# Fitting a minibinder to homoserine kinase

The starting design is a 63-residue minibinder modelled against homoserine kinase from Pseudomonadota. Its second strand pairs with the target's backbone, a short helix lies alongside, and its arginine-rich tail reaches an acidic patch. All structures and effects here come from a prediction model, and real binding may differ.

Target sequence: MAVYTEPSDDELAALLRGWGLEGLRNFKGIAEGVQNSNFLVEAHQGRFIMTIYEKSVALEDLPFYLGLTEQAANAGLPAARPIRTTDGLLTQMIRGKPTALCSFLDGVSTKRPPASHARAVGAALARLHQALSDFSGTRANDLGPRDWPSLWKGRSRQAEALEPGIAAAVDTDLALFRTDWPTDLPKGIIHADLFPDNVLFLGDEVSGLIDFYFACNDFLAYDVAVMLNAWCFEANGREFDLVKGRALISGYESVRPLSQAERDALPILARGAALRFFLTRLVDWMTPMDGALVRKKDPRDYAGRLAFHRAARSAADYGAP

Starting binder: ARVVDVDDDDLFDDLADIFGDDDAQFRVGFFPDGQLLVRPNNPDKPFDFDDDDDLVVAERRRR

Backbone model:
């Protein structure tokens, strides 16, 4: 597949001057999708990915994402570090398109991570929350509790056909959230999507925290609750692994202790997180297939998670001491 | 490299189907725009862009 936009020699030279790169050793287009053009850049300063943003990325969002990952990387986290131009800009322009240069991240991704990985990523999450505690940008959570009723509206019949009884259960979940969702827990920038497919490992060490697409301001403990859903259930989606839950929570608390209010909120936060992913799976399940290799995830996997969280009474049910 | 569309929720199952190995581990390189550069893991080799035979670009459909 051809690269969508390939810079001329003069355009490339101007870009490299803007980033202050010296000793270009390799410049290679990587097979690109319909979205963006990506290039390997090897220079004296290191190995980078240059991205020409072709479309589908909101241009006003780039400063938020690039600034966020820069600040995480500056604090020592394994996030893709953008390289600023010599005059301090996060992007340059080529043919009217924003272009960024970022460090290359790589590692091993594992479908069923062990408890040692849950501990490591729990600690990495807490470090991320601390690193971003004074980040100047903000973004509302577009998939928070106020948004879930509209995602549910008009879909209860389809959900009931998949899982008898689920429509009444989700109505109950939403009713609970209207009255009981927390209002004054510690807030900051969260990843909101730190699933195993967004964490890279070299051995037992996190080598990559990737894909901040959903990053937003919300409760820090909500991010932990997302990860309880993502990292700590058995393959059947119904049984919680207390060993992994304890590992994740203790890893997080080794860097940032949860308050008692945050611990008490874990059941409702995890129930909400499970509902959030149930609802977006339900929306996608009802959407016609539009890709060659895309396989839709069954919303019923989150029905089991929801059932567990409805029965949970305390942080101890997730393995917290 | 071959470009494939994958769902974030199904990434590992889609990759297992592509490479024909349900238990394979994958070495992953991250592009800042959210695309993944994926190959079967070989612990004896560093990540290498020049070996295209088993290299896949995964365009992810976000959950």
């Amino acid at each position: 597949m051809a690269v969508y936009t390939e810079p001329s020699d003069d355009e490339l030279a101007a870009l490299l001057r803007g980033w202050g790169l010296e000793g270009l050793r390799n410049f290679k287009g990587i097979a690109e999708g319909v979205q963006n053009s990506n290039f390997l850049v090897e220079a004296h300063q290191g190995r980078f990915i240059m991205t020409i943003y072709e479309k589908s990325v909101a241009l006003e969002d780039l400063p938020f994402y690039l600034g966020l990952t820069e600040q995480a990387a500056n604090a020592g986290l394994p996030a893709a570090r953008p390289i600023r131009t010599t005059d301090g800009l996060l992007t340059q322009m080529i043919r009217g398109k924003p272009t960024a240069l970022c460090s290359f991240l790589d590692g091993v991704s594992t479908k069923r991570p062990p408890a040692s990985h849950a501990r490591a990523v729990g600690a990495a999450l807490a470090r991320l929350h601390q690193a971003l505690s004074d980040f100047s940008g903000t973004r509302a959570n577009d998939l928070g509790p106020r948004d879930w009723p509209s995602l549910w509206k008009g879909r209860s019949r389809q959900a009931e056909a998949l899982e008898p009884g689920i429509a009444a259960a989700v109505d109950t979940d939403l009713a609970l959230f209207r009255t009981d969702w927390p209002t004054d827990l510690p807030k900051g920038i969260i990843h909101a999507d730190l699933f195993p497919d967004n964490v890279l490992f070299l051995g037992d060490e996190v080598s990559g925290l990737i894909d901040f697409y959903f990053a937003c301001n919300d409760f820090l403990a909500y991010d932990v609750a997302v990860m309880l859903n993502a990292w700590c259930f058995e393959a059947n989606g119904r049984e919680f692994d207390l060993v992994k839950g304890r590992a994740l929570i203790s890893g997080y608390e080794s860097v940032r202790p949860l308050s008692q209010a945050e611990r008490d909120a874990l059941p409702i936060l995890a129930r909400g997180a499970a509902l959030r992913f149930f609802l977006t799976r339900l929306v996608d399940w009802m959407t016609p297939m539009d890709g060659a290799l895309v396989r839709k995830k069954d919303p019923r996997d989150y029905a089991g998670r929801l059932a567990f969280h409805r029965a949970a009474r305390s942080a101890a049910d997730y393995g917290a001491p | 490299a071959r470009v494939v569309d994958v769902d974030d929720d199904d990434l590992f199952d889609d990759l297992a189907d592509i490479f024909g190995d349900d238990d394979a581990q994958f070495r992953v390189g991250f592009f800042p725009d959210g695309q993944l550069l994926v190959r079967p893991n070989n612990p004896d080799k560093p990540f290498d862009f020049d070996d295209d035979d088993d290299l896949v670009v995964a365009e992810r459909r976000r959950r």

Every mutation is in the binder. Each mutant is built from the incumbent, the best design so far, and replaces it only if predicted to bind better.

## The paired strand and its surroundings

Binder F30 lies against the target's A80, L105, I210 and D211. What does F30→Y do?

The mutant is predicted to bind far better and becomes the incumbent. The ring keeps its neighbours and gains a hydrogen bond to the backbone of target D211. The added hydroxyl probably anchors it at the polar edge of a greasy site.

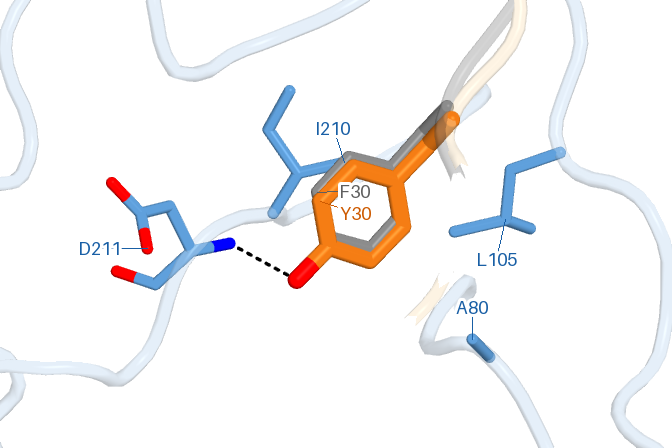
F30→Y beside target A80, L105, I210 and D211, with the old side chain gray, the new one orange and target residues blue. Each close-up shows one of several predicted models, with close polar atoms joined by dashes; a bond that most other predictions lack is treated as absent in the text.

Binder A1 grazes the target's A31, and E59 grazes its G33, V34 and Q35. How does A1→M + E59→R fare?

It brings a predicted gain, and both mutations carry forward. M1 reaches target I30, while R59 only brushes target V34. Extra nonpolar contact or a less acidic binder could be responsible.

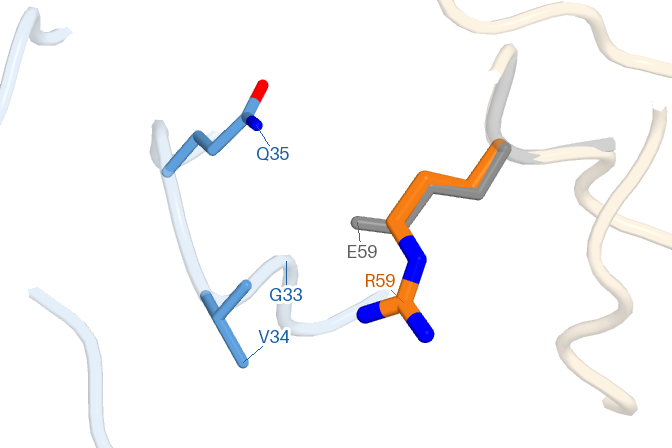
E59→R near target G33, V34 and Q35.

Binder Q25 touches the target's V108 and hydrogen-bonds to its T110, while V28 meets its G107 and L200. What follows from Q25→P + V28→I?

Binding is predicted to be worse. I28 adds contact with target S109, but P25 gives up the hydrogen bond. Proline may also distort the pairing strand.

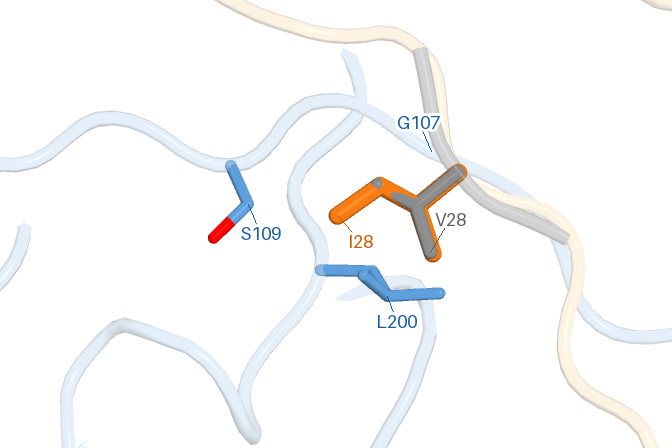
V28→I with target G107, S109 and L200.

Binder F26 pairs with the backbone of target S109, and R60 bonds to the target's N198 and D211. What about F26→L + R60→H?

This is a predicted loss. L26 keeps the pairing, but H60 merely skims the target's D284 and M289. Shorter and mostly neutral, histidine probably cannot replace arginine's salt bridge.

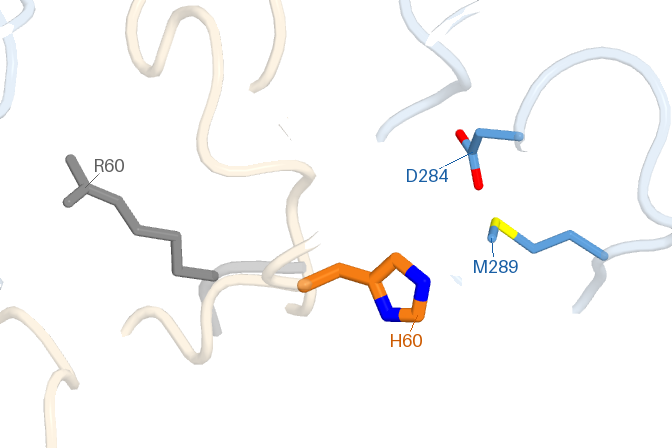
R60→H near target D284 and M289, with the old binder laid onto the new pose.

Binder L11 contacts target D197, and F31 rests on the target's I30, N38 and I49. Where does L11→F + F31→L lead?

The pair is predicted to bind better and enters the incumbent. Both residues keep their partners, though position 11 loses a backbone hydrogen bond. Elsewhere, binder D9 gains a hydrogen bond to target Y302. The contacts do not reveal which mutation helps.

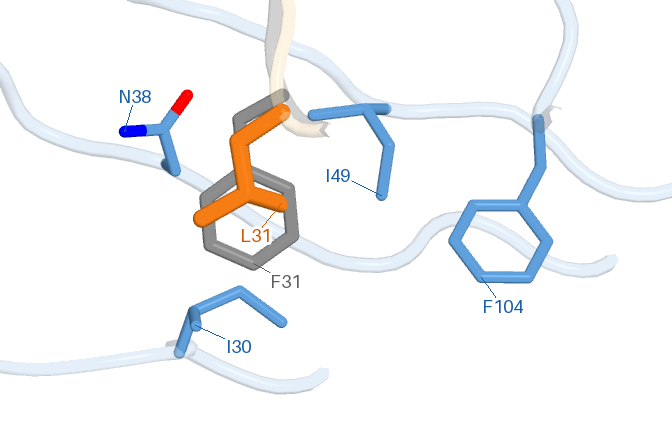
F31→L among target I30, N38, I49 and F104.

## Loops and polar contacts

Binder D33 hydrogen-bonds to the target's N36 and N38, and Q25 to its T110. What comes of Q25→H + D33→T?

A large predicted loss results. H25 stays against the target's V108 and T110, and T33 touches its N36, T51 and Y53, but those hydrogen bonds are gone. Simple contact seems a poor substitute for matched polar groups.

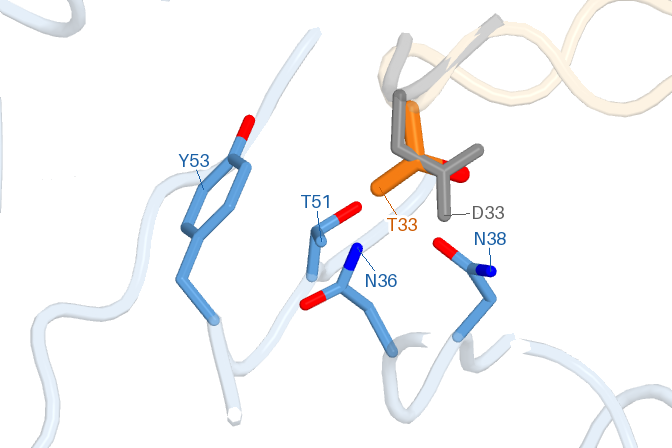
D33→T with target N36, N38, T51 and Y53.

Binder F49 contacts the target's K28, L40 and F104, while R60 now forms salt bridges with its D197 and D211. How does F49→Y + R60→P compare?

It is predicted to bind far worse. Y49 leaves K28 and L40, lying against the target's F104 and D106, and P60 forms neither bridge. Either change could be costly, so tyrosine's own effect is unknown.

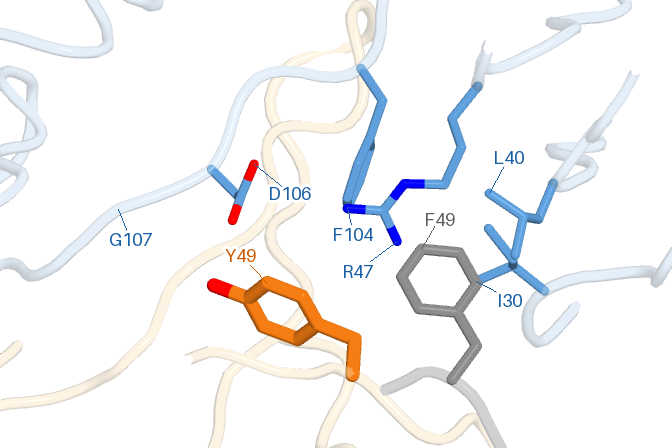
F49→Y amid target I30, L40, R47, F104, D106 and G107.

Binder D9 bonds to the target's R281 and Y302, and Q25 to its T110. What is the effect of D9→V + Q25→T?

The predicted loss is large. V9 still touches R281 and T25 still touches T110, but the salt bridge and hydrogen bonds disappear. Valine offers the target's arginine no countercharge, which likely contributes.

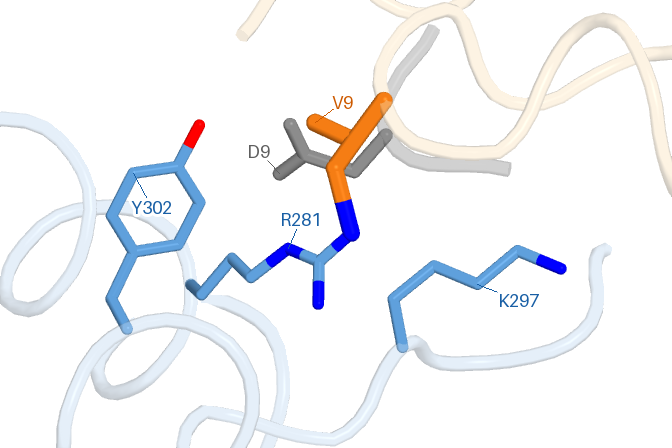
D9→V near target R281, K297 and Y302.

Binder F26 pairs with target S109, and R27 forms a salt bridge with target D106. What happens with F26→Q + R27→Q?

The mutant is predicted to bind worse. Backbone pairing survives at Q26, but Q27 only brushes target G107. Losing the charge pair is the most visible explanation, though the missing ring may matter too.

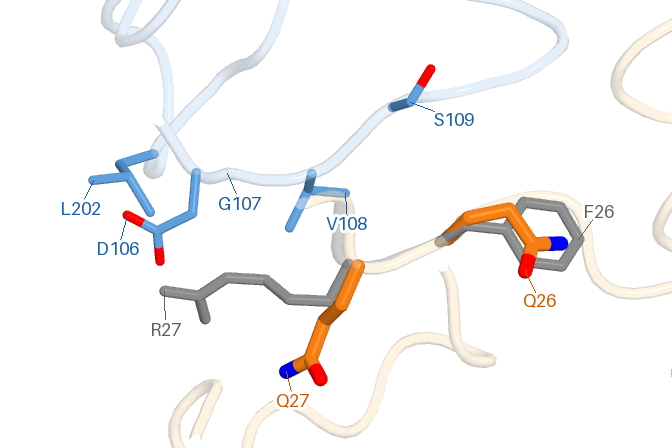
F26→Q + R27→Q along target D106, G107, V108, S109 and L202.

Binder Q35 leans on target V34. What does Q35→K change?

Predicted binding is about the same, so the incumbent stays. K35 touches the same valine and finds no acidic partner, suggesting that charge matters little here.

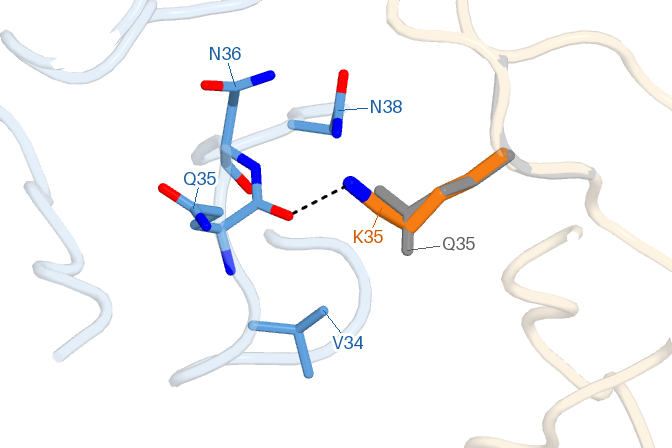
Binder Q35→K near target V34, Q35, N36 and N38.

## The first strand, helix and tail

Binder V6 makes no steady contact with the target. How does V6→W turn out?

Predicted binding is far worse. W6 reaches target D197, while binder D9 loses its close fit against target R281. The bulky ring may intrude on the acidic patch and displace nearby residues.

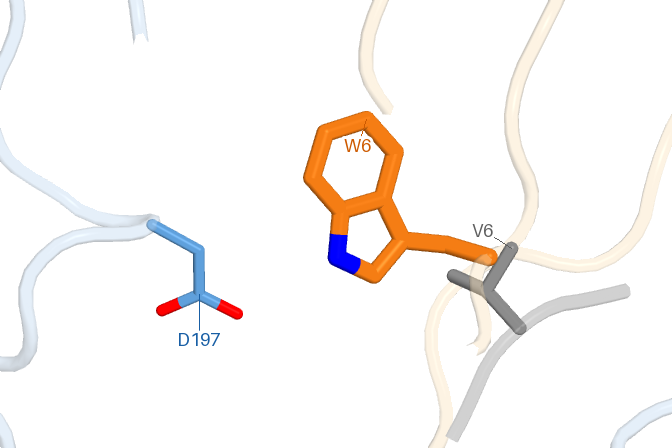
V6→W beside target D197.

Binder R62 lies along the target's Y213 and F214 and forms a salt bridge with its D211. What does R62→N bring?

It brings a predicted loss. N62 keeps both aromatic neighbours but loses the bridge. As this is a lone mutation, it points fairly directly to the value of a long, positive side chain.

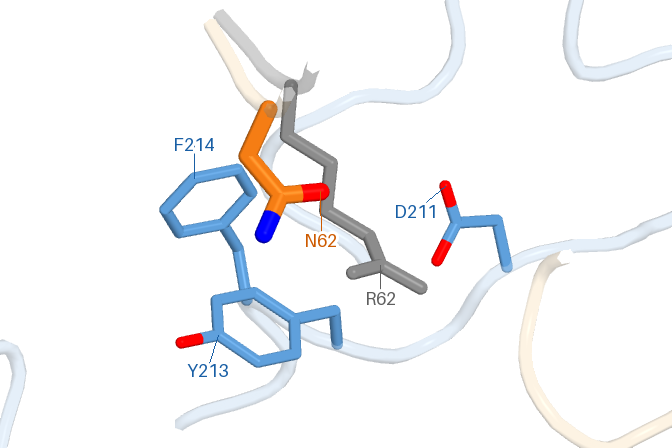
R62→N with target D211, Y213 and F214.

Binder F12 nestles against the target's S109, T110, K111 and P196, and Y30 bonds to the backbone of its D211. What about F12→E + Y30→F?

This mutant is predicted to bind far worse. E12 hydrogen-bonds to S109 and K111 but leaves T110 and P196, and F30 loses the bond to D211. Given tyrosine's earlier predicted gain, the reversal probably explains at least part of the drop.

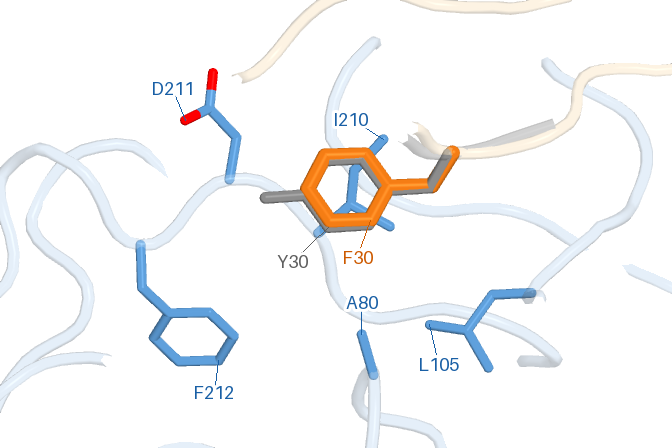
Y30→F among target A80, L105, I210, D211 and F212.

## The strands along the target's edge

Binder Q25 touches the target's V108 and bonds to its T110, while R61 grazes its D284. How does Q25→W + R61→A perform?

The result is a predicted loss. W25 spreads over the target's V108, S109, T110, P114 and H117 without the hydrogen bond, and A61 has no steady contact. Every replacement of Q25 loses that bond, which suggests it matters, although none is tested alone.

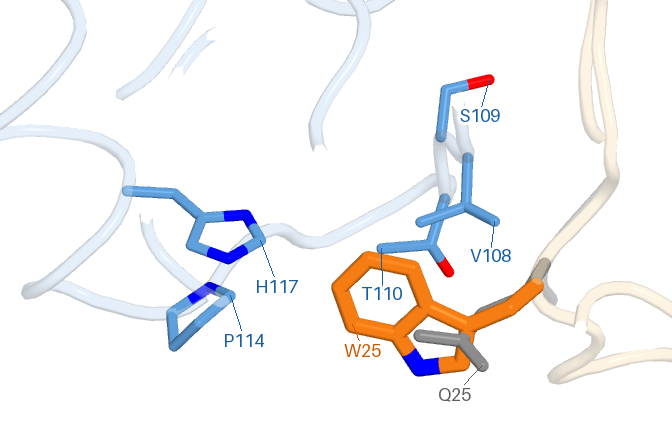
Q25→W over target V108, S109, T110, P114 and H117.

Binder D5 has no steady partner, and V28 meets the target's G107 and L200. What follows D5→F + V28→F?

A large predicted loss follows. F5 touches target V34 and F28 adds target S109, but binder A24 loses its backbone pairing with target K111. As with isoleucine, extra bulk at position 28 may fit poorly, though neither case isolates it.

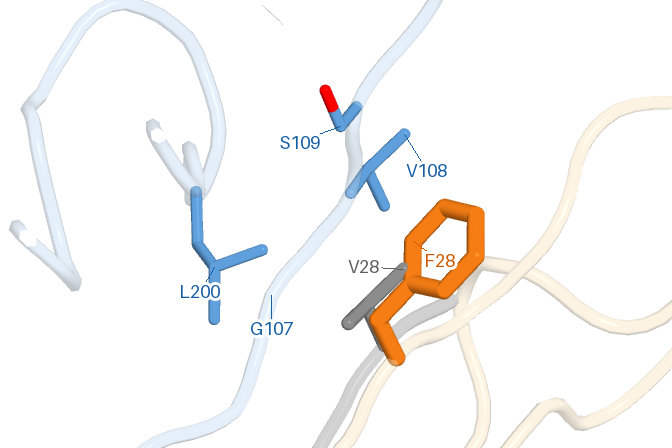
V28→F with target G107, V108, S109 and L200.

Binder V3 rests on target V34, and R60 bonds to the target's D197, N198 and D211. What is the outcome of V3→D + R60→Q?

Binding is predicted to be far worse. D3 leaves the valine, and Q60 only skims arginine's former partners. Like histidine and proline, glutamine lacks a firm positive charge, a plausible shared cause.

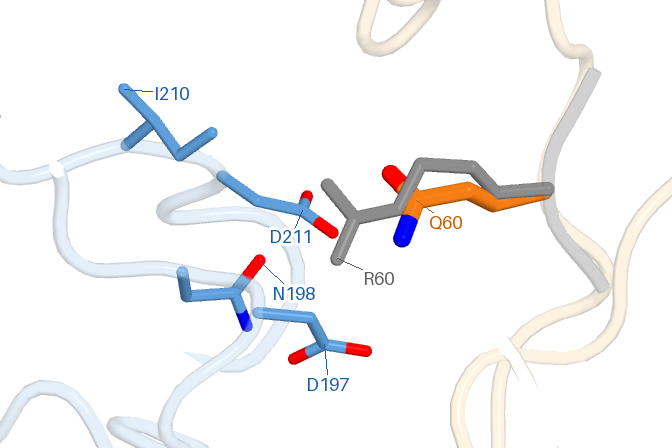
R60→Q near target D197, N198, I210 and D211.

Binder F26 pairs with target S109, and Y30 touches the target's A80 and I210 and bonds to its D211. Where does F26→N + Y30→M land?

It is predicted to bind worse. N26 loses the pairing, and M30 keeps nonpolar contacts but leaves D211. Loosened strand pairing and the missing hydroxyl could both contribute.

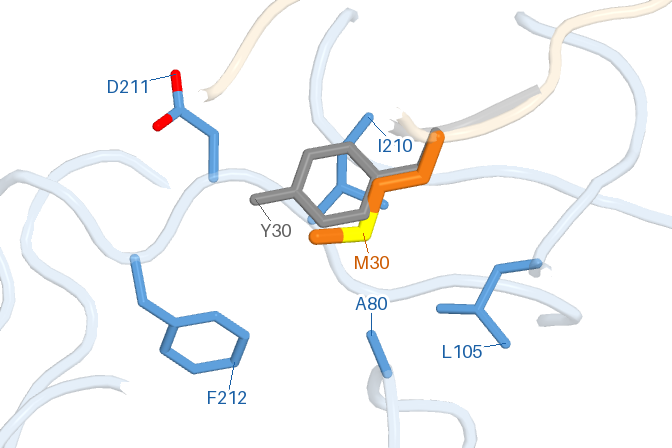
Y30→M among target A80, L105, I210, D211 and F212.

## What the target asks of a binder

The best design carries A1→M + L11→F + F30→Y + F31→L + E59→R and is predicted to bind far better than the start, with a confidently modelled interface.

Final binder: MRVVDVDDDDFFDDLADIFGDDDAQFRVGYLPDGQLLVRPNNPDKPFDFDDDDDLVVARRRRR

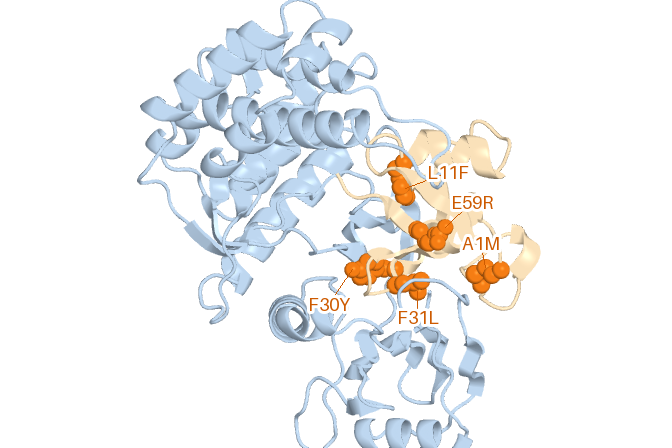
The final complex, with the target pale blue, the binder pale orange and side chains that differ from the start as orange spheres.

The predictions favor a binder strand paired with the target's backbone at L105, G107, S109 and K111. Tyrosine at binder position 30 has the clearest support, joining nonpolar contact to a hydrogen bond with target D211. Arginine is favored at 62 and, on evidence from double mutants, at 60, both facing the target's acidic patch.

More tentatively, the predictions favor binder D9 opposite target R281, R27 opposite target D106, and hydrogen-bonding Q25 and D33. Nonpolar side chains appear to suit binder positions 12, 31 and 49, with a compact valine at 28, while position 35 accepts glutamine or lysine. The predictions disfavor tryptophan at 6, removing charges that have partners, and trading hydrogen bonds for a broader contact surface.